The target is the adaptor protein ClpS core domain-containing protein from Amycolatopsis, and the binder is a minibinder of 66 residues.

Target sequence: MEAERHWAVVVHNDDANTHAGVAYVVGRVFGLPVDRGFEFADDVHESGSSVLTWCSTQDTAEDLVARLQVHGLHATVGIPS

Starting binder sequence: QRPFGPGMERTVVRIMRGWLPEVKRLKKEDPEAFEKDLEQFELFKEISVKRAPSLKKELEEIVSQV

In silico complex, binder last:
Amino acid sequence: MEAERHWAVVVHNDDANTHAGVAYVVGRVFGLPVDRGFEFADDVHESGSSVLTWCSTQDTAEDLVARLQVHGLHATVGIPS
Amino acid sequence: QRPFGPGMERTVVRIMRGWLPEVKRLKKEDPEAFEKDLEQFELFKEISVKRAPSLKKELEEIVSQV
Repeated sequence: MEAERHWAVVVHNDDANTHAGVAYVVGRVFGLPVDRGFEFADDVHESGSSVLTWCSTQDTAEDLVARLQVHGLHATVGIPS
Repeated sequence: QRPFGPGMERTVVRIMRGWLPEVKRLKKEDPEAFEKDLEQFELFKEISVKRAPSLKKELEEIVSQV
């Protein structure tokens, strides 16, 4: 009965994007409050990448990744493990 | 909190200058969305000033234009 979460939306650290840029984009595209967006951006920088959210369908994850990419973020769809 | 480097300071200013017209449009078009967007706009300034105090005057000027 439960939907399984199969597809991660992963944001990767890169030289082209700053903490402020990541925080801004995830706020505008995904709706994170700005303070949570800065926390997420710090985690991306410290860890090299971080999962923004989990999607129940591949299409949803790919759409979100494409929207992040249009705003200049390095994002991909990942699969658990 | 990690201080911003010089490239980050320019990026923060660019972001807020690009965001300002959207906040002003919402002020006229959708008061509920405006209040929410303004809260985030001001919070972005607040966090950015903490990380780069030298930006305080310029970012406050941008917010004042709302």

Every structure and every verdict on binding below comes from computation; nothing here has been tested at the bench.

The first mutant carries glutamate in place of Met8, and the baseline is the starting design itself. Affinity of the binder for the target following this mutation is predicted to increase. Residue 8 sits in the binder's first helix, where Met8 lies against the target's Thr18, His19 and Ala20. Glu8 keeps all three of those contacts, and its side chain adds hydrogen bonds to the backbone of His19 and Ala20. Those new bonds are the likely reason for the gain, since methionine has no comparable polar group to offer. The mutation is carried forward, so the baseline now has Glu8.

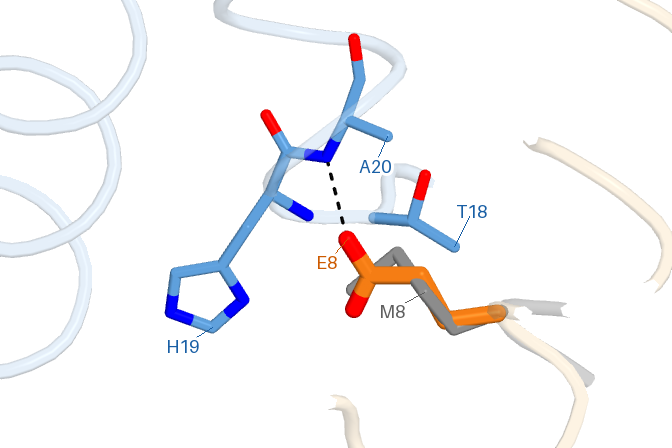
Glutamate in place of Met8, with the old side chain gray, the new one orange, and the target's Thr18, His19 and Ala20 blue. These views use one predicted model apiece and draw its polar contacts as dashes; some don't hold up in repeat predictions, and the text doesn't count them.

The next mutant has leucine in place of Phe44. It is predicted to behave as a badly compromised binder, a large drop from the baseline. Phe44 is in the binder's second helix and touches four target residues: Ala20, Tyr24, Val34 and Phe38. Leu44 reaches only Val34 and Phe38, and the binder's neighboring Gln40 also loses its packing against Val34. Leucine is just as greasy as phenylalanine but smaller and not aromatic, so it probably fills this part of the interface poorly. The baseline keeps Phe44.

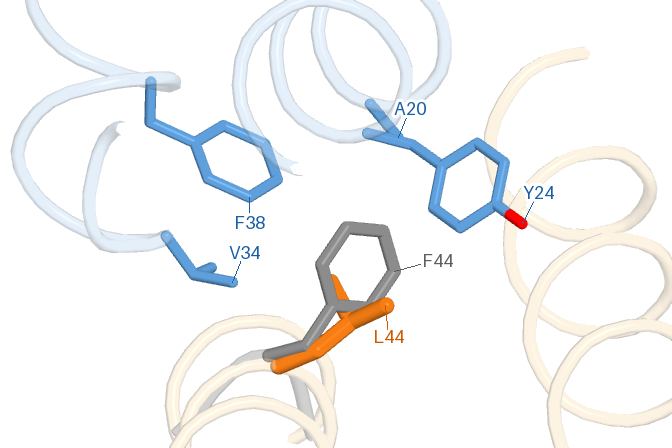
Leucine in place of Phe44, shown with the target's Ala20, Tyr24, Val34 and Phe38.

Now leucine takes the place of Ile47. This mutation, applied to the baseline, is expected to yield a looser binder of the target. Residue 47 lies one helical turn beyond Phe44, and Ile47 packs against the target's Val34, Asp35 and Phe38. Leu47 touches the same three residues. The only listed loss is elsewhere, where the binder's Glu8 no longer packs against Ala20. The two side chains are equal in size and differ only in where they branch, so shape may matter here, but the contacts alone don't settle the question. Ile47 stays.

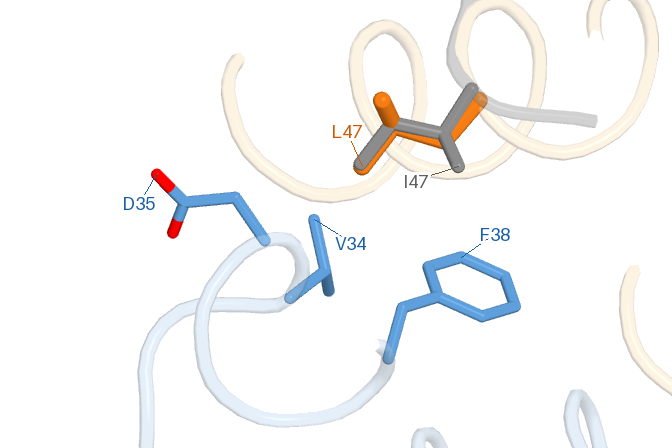
Leucine in place of Ile47, shown with the target's Val34, Asp35 and Phe38.

This mutant puts aspartate in place of Arg51. The variant is predicted to bind the target worse than the baseline does. Arg51 sits farther along the second helix, where it forms a salt bridge with the target's Asp42 and rests against Phe38. Asp51 makes no steady contact with the target, and Glu8 at the other end of the interface loses its packing on His19 and Ala20. The mutation swaps a positive charge for a negative one facing an acidic target residue, so the loss of attraction is a sensible explanation. The baseline still has Arg51.

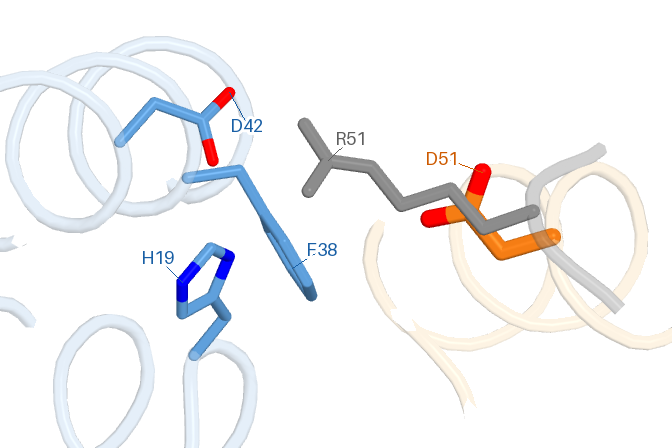
Aspartate in place of Arg51, shown with the target's His19, Phe38 and Asp42.

Here asparagine stands in place of Arg2. Affinity of the binder for the target is predicted to be maintained, with the baseline as reference. Arg2 belongs to the loop that leads into the first helix, and in the baseline it packs against the target's His19. Asn2, which is shorter and uncharged, has no steady contact with the target at all. Since losing the contact costs nothing noticeable, Arg2's touch on His19 probably contributes little. A tie doesn't replace the baseline, so Arg2 remains.

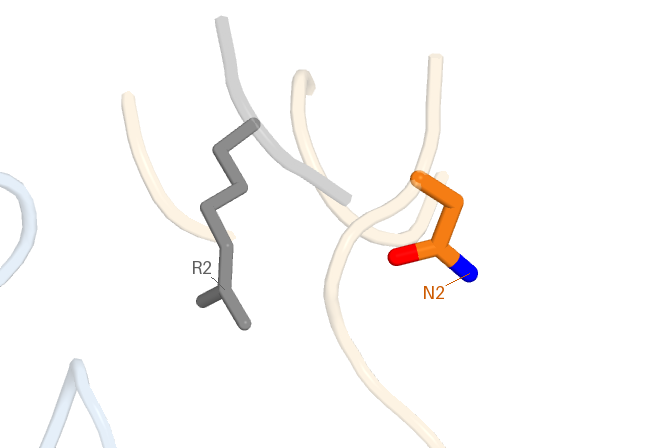
Asparagine in place of Arg2, with the old binder laid onto the new pose; no target residue is close enough to be drawn.

The same loop position next receives glutamate in place of Arg2. This variant is predicted to behave as a binder equivalent to the baseline. Glu2 loses the packing on the target's His19 and finds no steady contact of its own, even though the mutation reverses the side chain's charge. Meanwhile the binder's Glu8 picks up a hydrogen bond with His19, which may offset some of what is lost. The simplest reading is that charge at position 2 has little influence on the prediction. The baseline is unchanged.

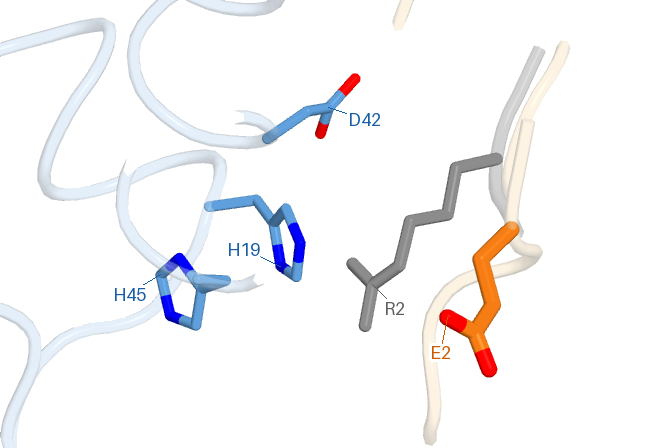
Glutamate in place of Arg2, shown with the target's His19, Asp42 and His45.

Back in the first helix, phenylalanine takes the place of Ile15. Applied to the baseline, this mutation is predicted to yield a looser binder of the target. Ile15 packs against the target's Ala20 and Tyr24. Phe15 keeps both contacts and adds Gly21, while the binder's Phe4 gains a contact with Ala20. A count of contacts would therefore suggest the opposite result, which is a useful warning about counting. One plausible reason is that the larger aromatic ring is too bulky for a space that isoleucine already fills well. Ile15 is kept.

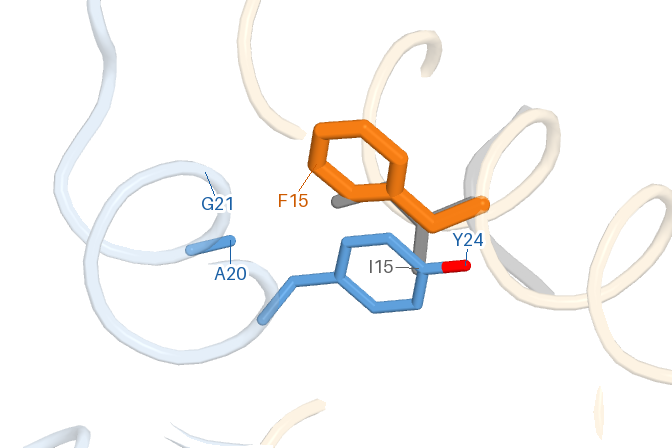
Phenylalanine in place of Ile15, shown with the target's Ala20, Gly21 and Tyr24.

This mutant carries glutamate in place of Ile47. The variant is predicted to bind the target worse than the baseline. Where Ile47 packs against the target's Val34, Asp35 and Phe38, Glu47 holds on to Phe38 alone. The binder's Glu8 also gives up its packing on Ala20. A charged side chain is a poor substitute for a greasy one beside valine and phenylalanine, and the lost packing probably accounts for the weaker prediction. Ile47 remains in the baseline.

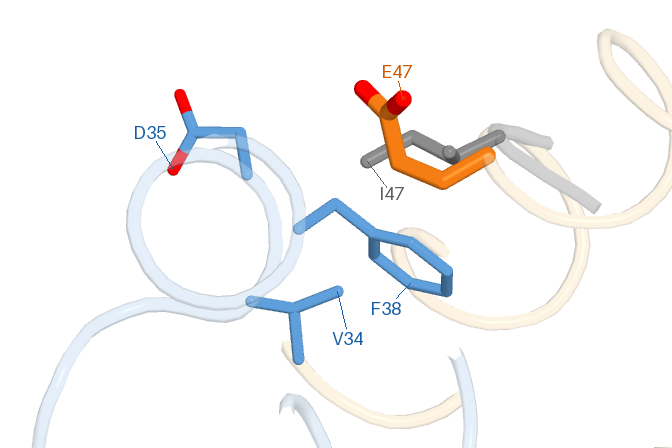
Glutamate in place of Ile47, shown with the target's Val34, Asp35 and Phe38.

Glutamine now stands in place of Arg51. Affinity of the binder for the target is predicted to decrease relative to the baseline. Arg51 pairs with the target's Asp42 through a salt bridge and also rests against Phe38. Gln51 is polar but neutral, and it makes no steady contact with either residue. Aspartate at this position brings a repelling charge, whereas glutamine merely removes the attractive one, yet both are predicted to weaken binding. That suggests the positive charge itself is useful here. Arg51 stays.

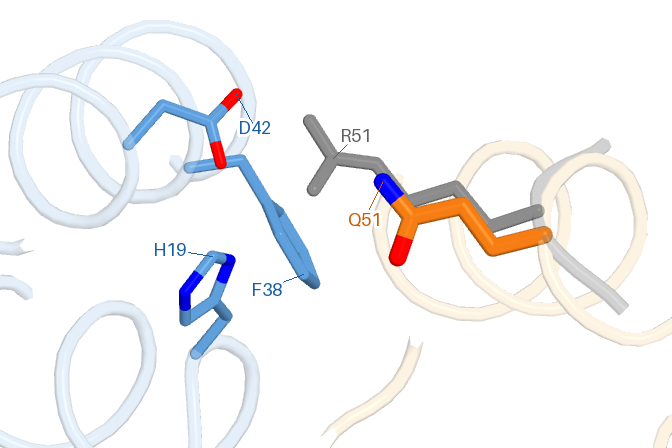
Glutamine in place of Arg51, shown with the target's His19, Phe38 and Asp42.

The next mutant has proline in place of Ile15. It is predicted to behave as a severely compromised binder, far below the baseline. Ile15 sits within the first helix and packs on the target's Ala20 and Tyr24. With Pro15, the model doesn't settle on a trustworthy placement of the binder, so there are no new contacts to interpret. Proline is a well-known helix breaker, and a disturbed first helix is the likely cause, beyond the loss of one side chain. The baseline retains Ile15.

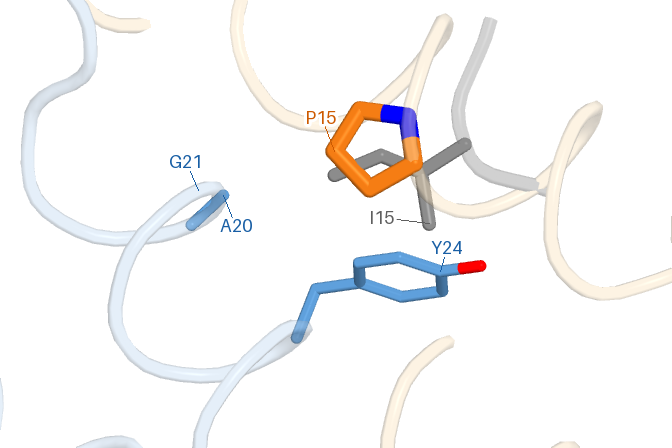
Proline in place of Ile15, shown with the target's Ala20, Gly21 and Tyr24.

Arginine is tried in place of Ile47. Applied to the baseline, this mutation is predicted to yield a much looser binder of the target. Arg47 does gain something: a salt bridge with the target's Asp35, along with continued packing on Phe38. It loses the contact with Val34, however, and both Glu8 and Ile15 of the binder lose their packing on Ala20. The new charge pair evidently doesn't make up for the missing greasy contact in the prediction. A matching charge is no guarantee of a better interface. Ile47 is retained.

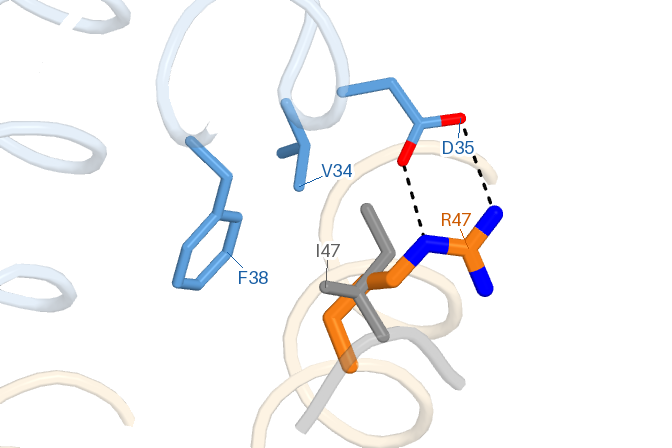
Arginine in place of Ile47, shown with the target's Val34, Asp35 and Phe38.

This mutant places leucine at position 40, in place of Gln40. The variant is predicted to bind the target far worse than the baseline. Gln40 is in the second helix, one turn before Phe44. Its side chain hydrogen-bonds to the backbone of the target's Val34 and packs against the same residue. Leu40 is similar in size but can't form that hydrogen bond, and the model finds no reliable pose for the mutant. Losing the polar group is the likeliest explanation, although without a dependable pose it can't be checked against new contacts. Gln40 stays in the baseline.

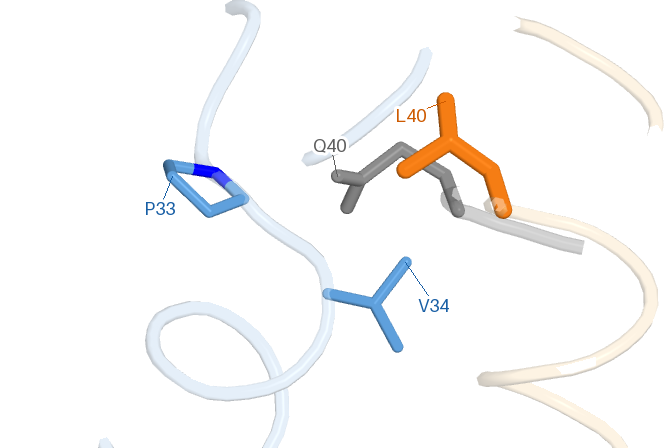
Leucine in place of Gln40, shown with the target's Pro33 and Val34.

In the binder's opening loop, lysine goes in place of Arg2. Affinity of the binder for the target is predicted to hold steady against the baseline. Lys2 trades the packing on the target's His19 for a salt bridge with Glu46, while the binder's Glu8 gains a hydrogen bond with His19. Even this new charge pair doesn't shift the prediction. It probably lies at the margin of the interface, where a flexible, exposed side chain adds little. The baseline keeps Arg2.

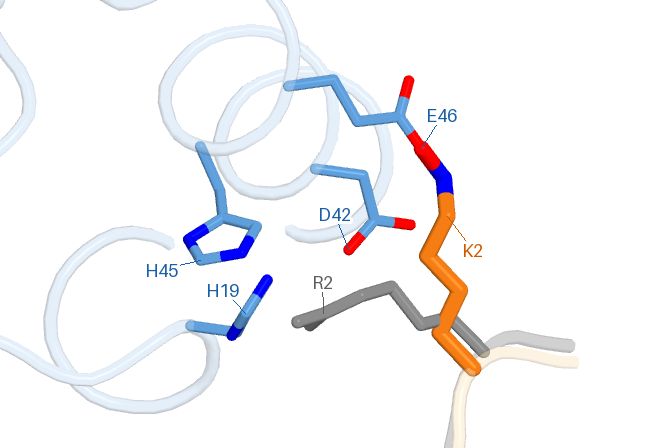
Lysine in place of Arg2, shown with the target's His19, Asp42, His45 and Glu46.

Lysine also replaces the aromatic residue of the second helix, standing in place of Phe44. This variant is predicted to behave as a heavily compromised binder compared with the baseline. Phe44 packs against the target's Ala20, Tyr24, Val34 and Phe38, a largely greasy set of neighbors. For Lys44 the model offers no pose worth trusting, so its contacts remain unknown. Placing a positive charge among such neighbors, in exchange for an aromatic ring, is a likely reason for the large loss. Phe44 remains.

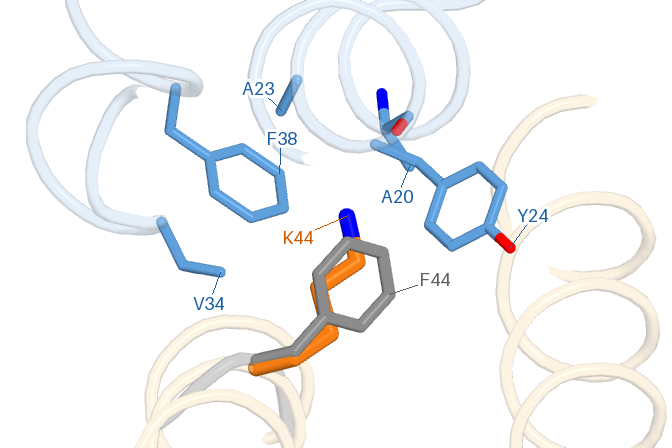
Lysine in place of Phe44, with the mutant laid onto the earlier design's pose and the target's Ala20, Ala23, Tyr24, Val34 and Phe38 shown.

Glutamine is the next residue in place of Arg2. Applied to the baseline, this mutation is predicted to yield a binder of the target equivalent to the one it came from. Gln2 forms hydrogen bonds with the target's His19 and Glu46, in place of Arg2's packing on His19. Asparagine, glutamate, lysine and glutamine make quite different contacts at this position, yet all four are predicted to match arginine. The loop position seems tolerant, probably because little depends on it. Arg2 is carried on.

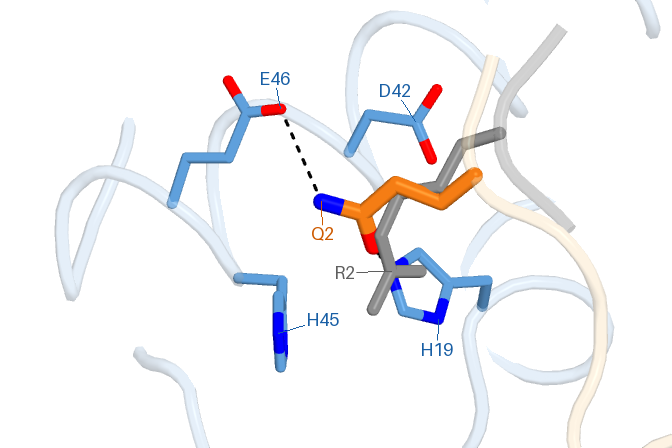
Glutamine in place of Arg2, shown with the target's His19, Asp42, His45 and Glu46.

This mutant has lysine in place of Glu8. The variant is predicted to bind the target worse than the baseline. Glu8 packs on the target's Thr18, His19 and Ala20 and hydrogen-bonds to the backbone of the last two. Lys8 keeps only the packing on Thr18. The reversed charge probably doesn't suit the surroundings that glutamate satisfies, and both backbone hydrogen bonds disappear with it. Glu8 therefore stays in the baseline.

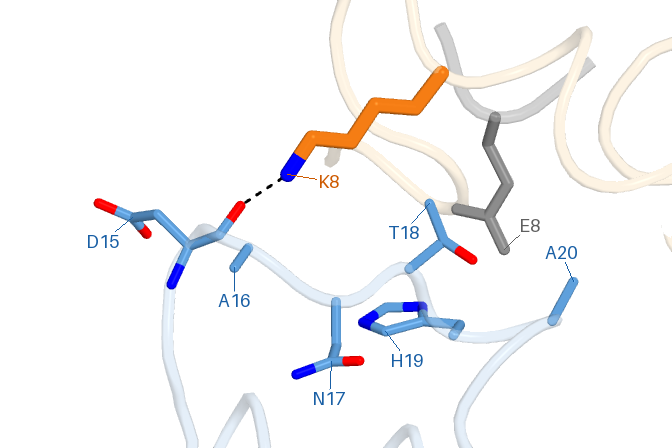
Lysine in place of Glu8, shown with the target's Asp15, Ala16, Asn17, Thr18, His19 and Ala20.

Here glutamine takes the place of Trp19. Affinity of the binder for the target is predicted to fall sharply from the baseline. Trp19 lies toward the far end of the first helix, where its broad aromatic side chain packs on the target's Tyr24 and Arg28. Gln19 still touches Tyr24 but loses Arg28, and the binder's Phe44 loses its own contact with Tyr24. Glutamine is smaller, polar and not aromatic, so it probably can't cover the surface that tryptophan does. Trp19 is kept.

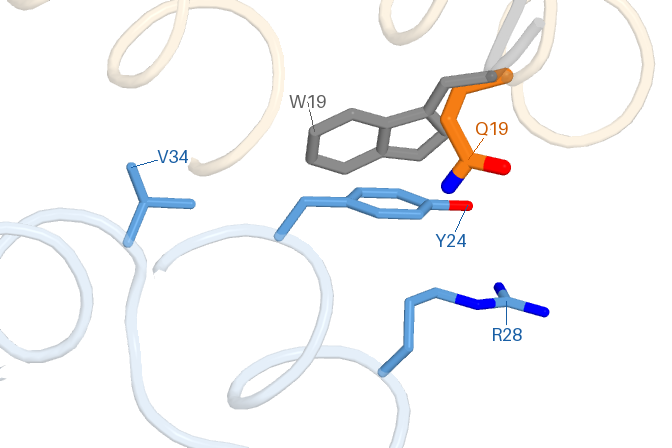
Glutamine in place of Trp19, shown with the target's Tyr24, Arg28 and Val34.

The next mutant carries leucine in place of Glu8. It is predicted to behave as a strongly compromised binder relative to the baseline. Leu8 makes only slight contact with the target's Thr18 and Ala20, and none with His19. The hydrogen bonds to the backbone of His19 and Ala20 are gone as well, because leucine has no polar group with which to make them. That loss, together with the thinner packing, plausibly explains the result. The baseline continues with Glu8.

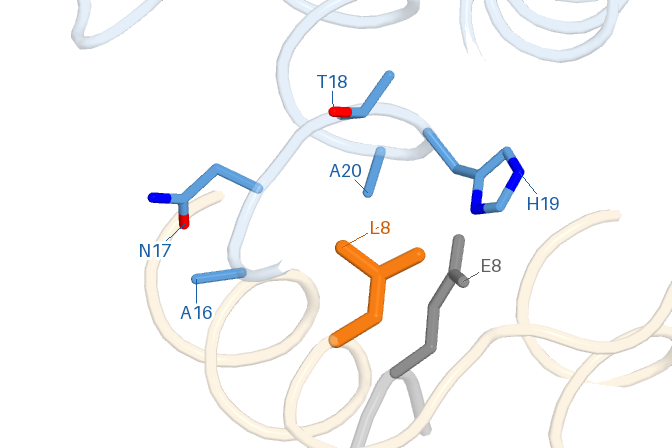
Leucine in place of Glu8, shown with the target's Ala16, Asn17, Thr18, His19 and Ala20.

Aspartate now stands in place of Thr11, nearly one helical turn after Glu8. Applied to the baseline, this mutation is predicted to yield a tighter binder of the target. Thr11 packs against the target's Thr18. Asp11 keeps that packing and adds a hydrogen bond with Thr18, while the binder's Glu8 loses its contact with Ala20 but keeps the others. The added hydrogen bond is the likely source of the gain and seems to outweigh the small loss nearby. This mutant becomes the new baseline.

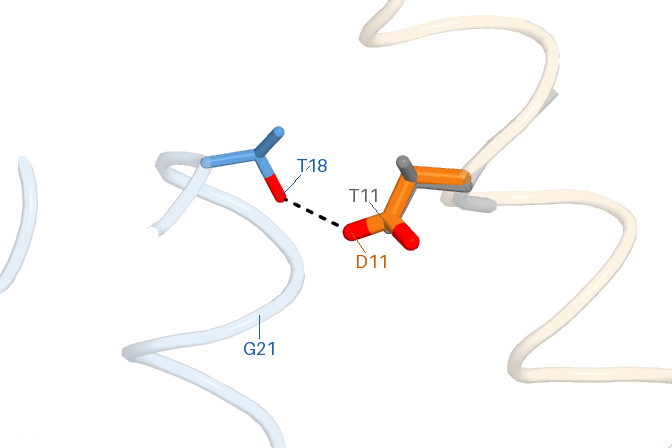
Aspartate in place of Thr11, shown with the target's Thr18 and Gly21.

With no further mutants to consider, this last baseline is the best design overall. It differs from the starting binder by two mutations, glutamate in place of Met8 and aspartate in place of Thr11, and it is predicted to bind far better than the start.

Final binder sequence: QRPFGPGEERDVVRIMRGWLPEVKRLKKEDPEAFEKDLEQFELFKEISVKRAPSLKKELEEIVSQV

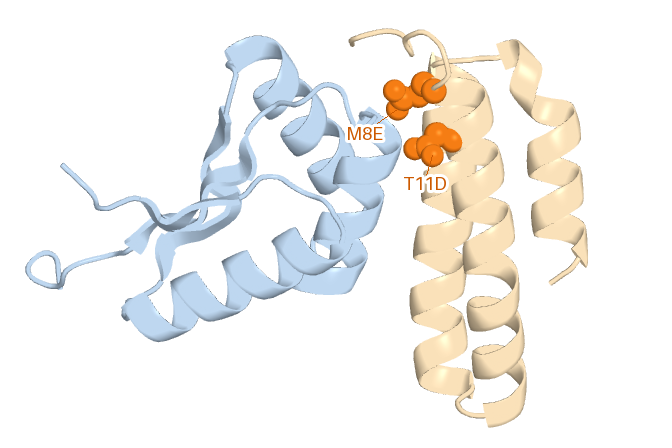
The whole final complex, with the target pale blue, the binder pale orange, and the side chains that differ from the start shown as orange spheres.

What the predictions favor for this target is a two-helix binder with a greasy center and well-placed polar contacts around it. Position 44 calls for phenylalanine, packed among the target's Ala20, Tyr24, Val34 and Phe38; neither a smaller greasy residue nor a charged one replaces it. Position 19 favors tryptophan over glutamine against Tyr24 and Arg28. Positions 15 and 47 both favor isoleucine. Even close greasy relatives are predicted to be weaker there, and at position 47 a new salt bridge with Asp35 doesn't rescue arginine.

The polar positions are just as particular. Position 40 favors glutamine, which can hydrogen-bond to the backbone of Val34. Position 51 favors arginine, paired with the acidic Asp42. At the start of the first helix, position 8 favors glutamate over methionine, lysine and leucine, and position 11 favors aspartate over threonine, the only alternative tried. Both acids make hydrogen bonds near the target's Thr18, His19 and Ala20. Position 2, by contrast, accepts everything tried, so it is a poor place to look for gains.

The changes to avoid are proline inside the first helix, charge in the greasy center, and a greasy residue where a side chain hydrogen-bonds to the target's backbone. It is also unwise to judge a mutation by its number of contacts: phenylalanine at position 15 gains some and leucine at position 47 keeps its own, yet both are predicted to bind less well.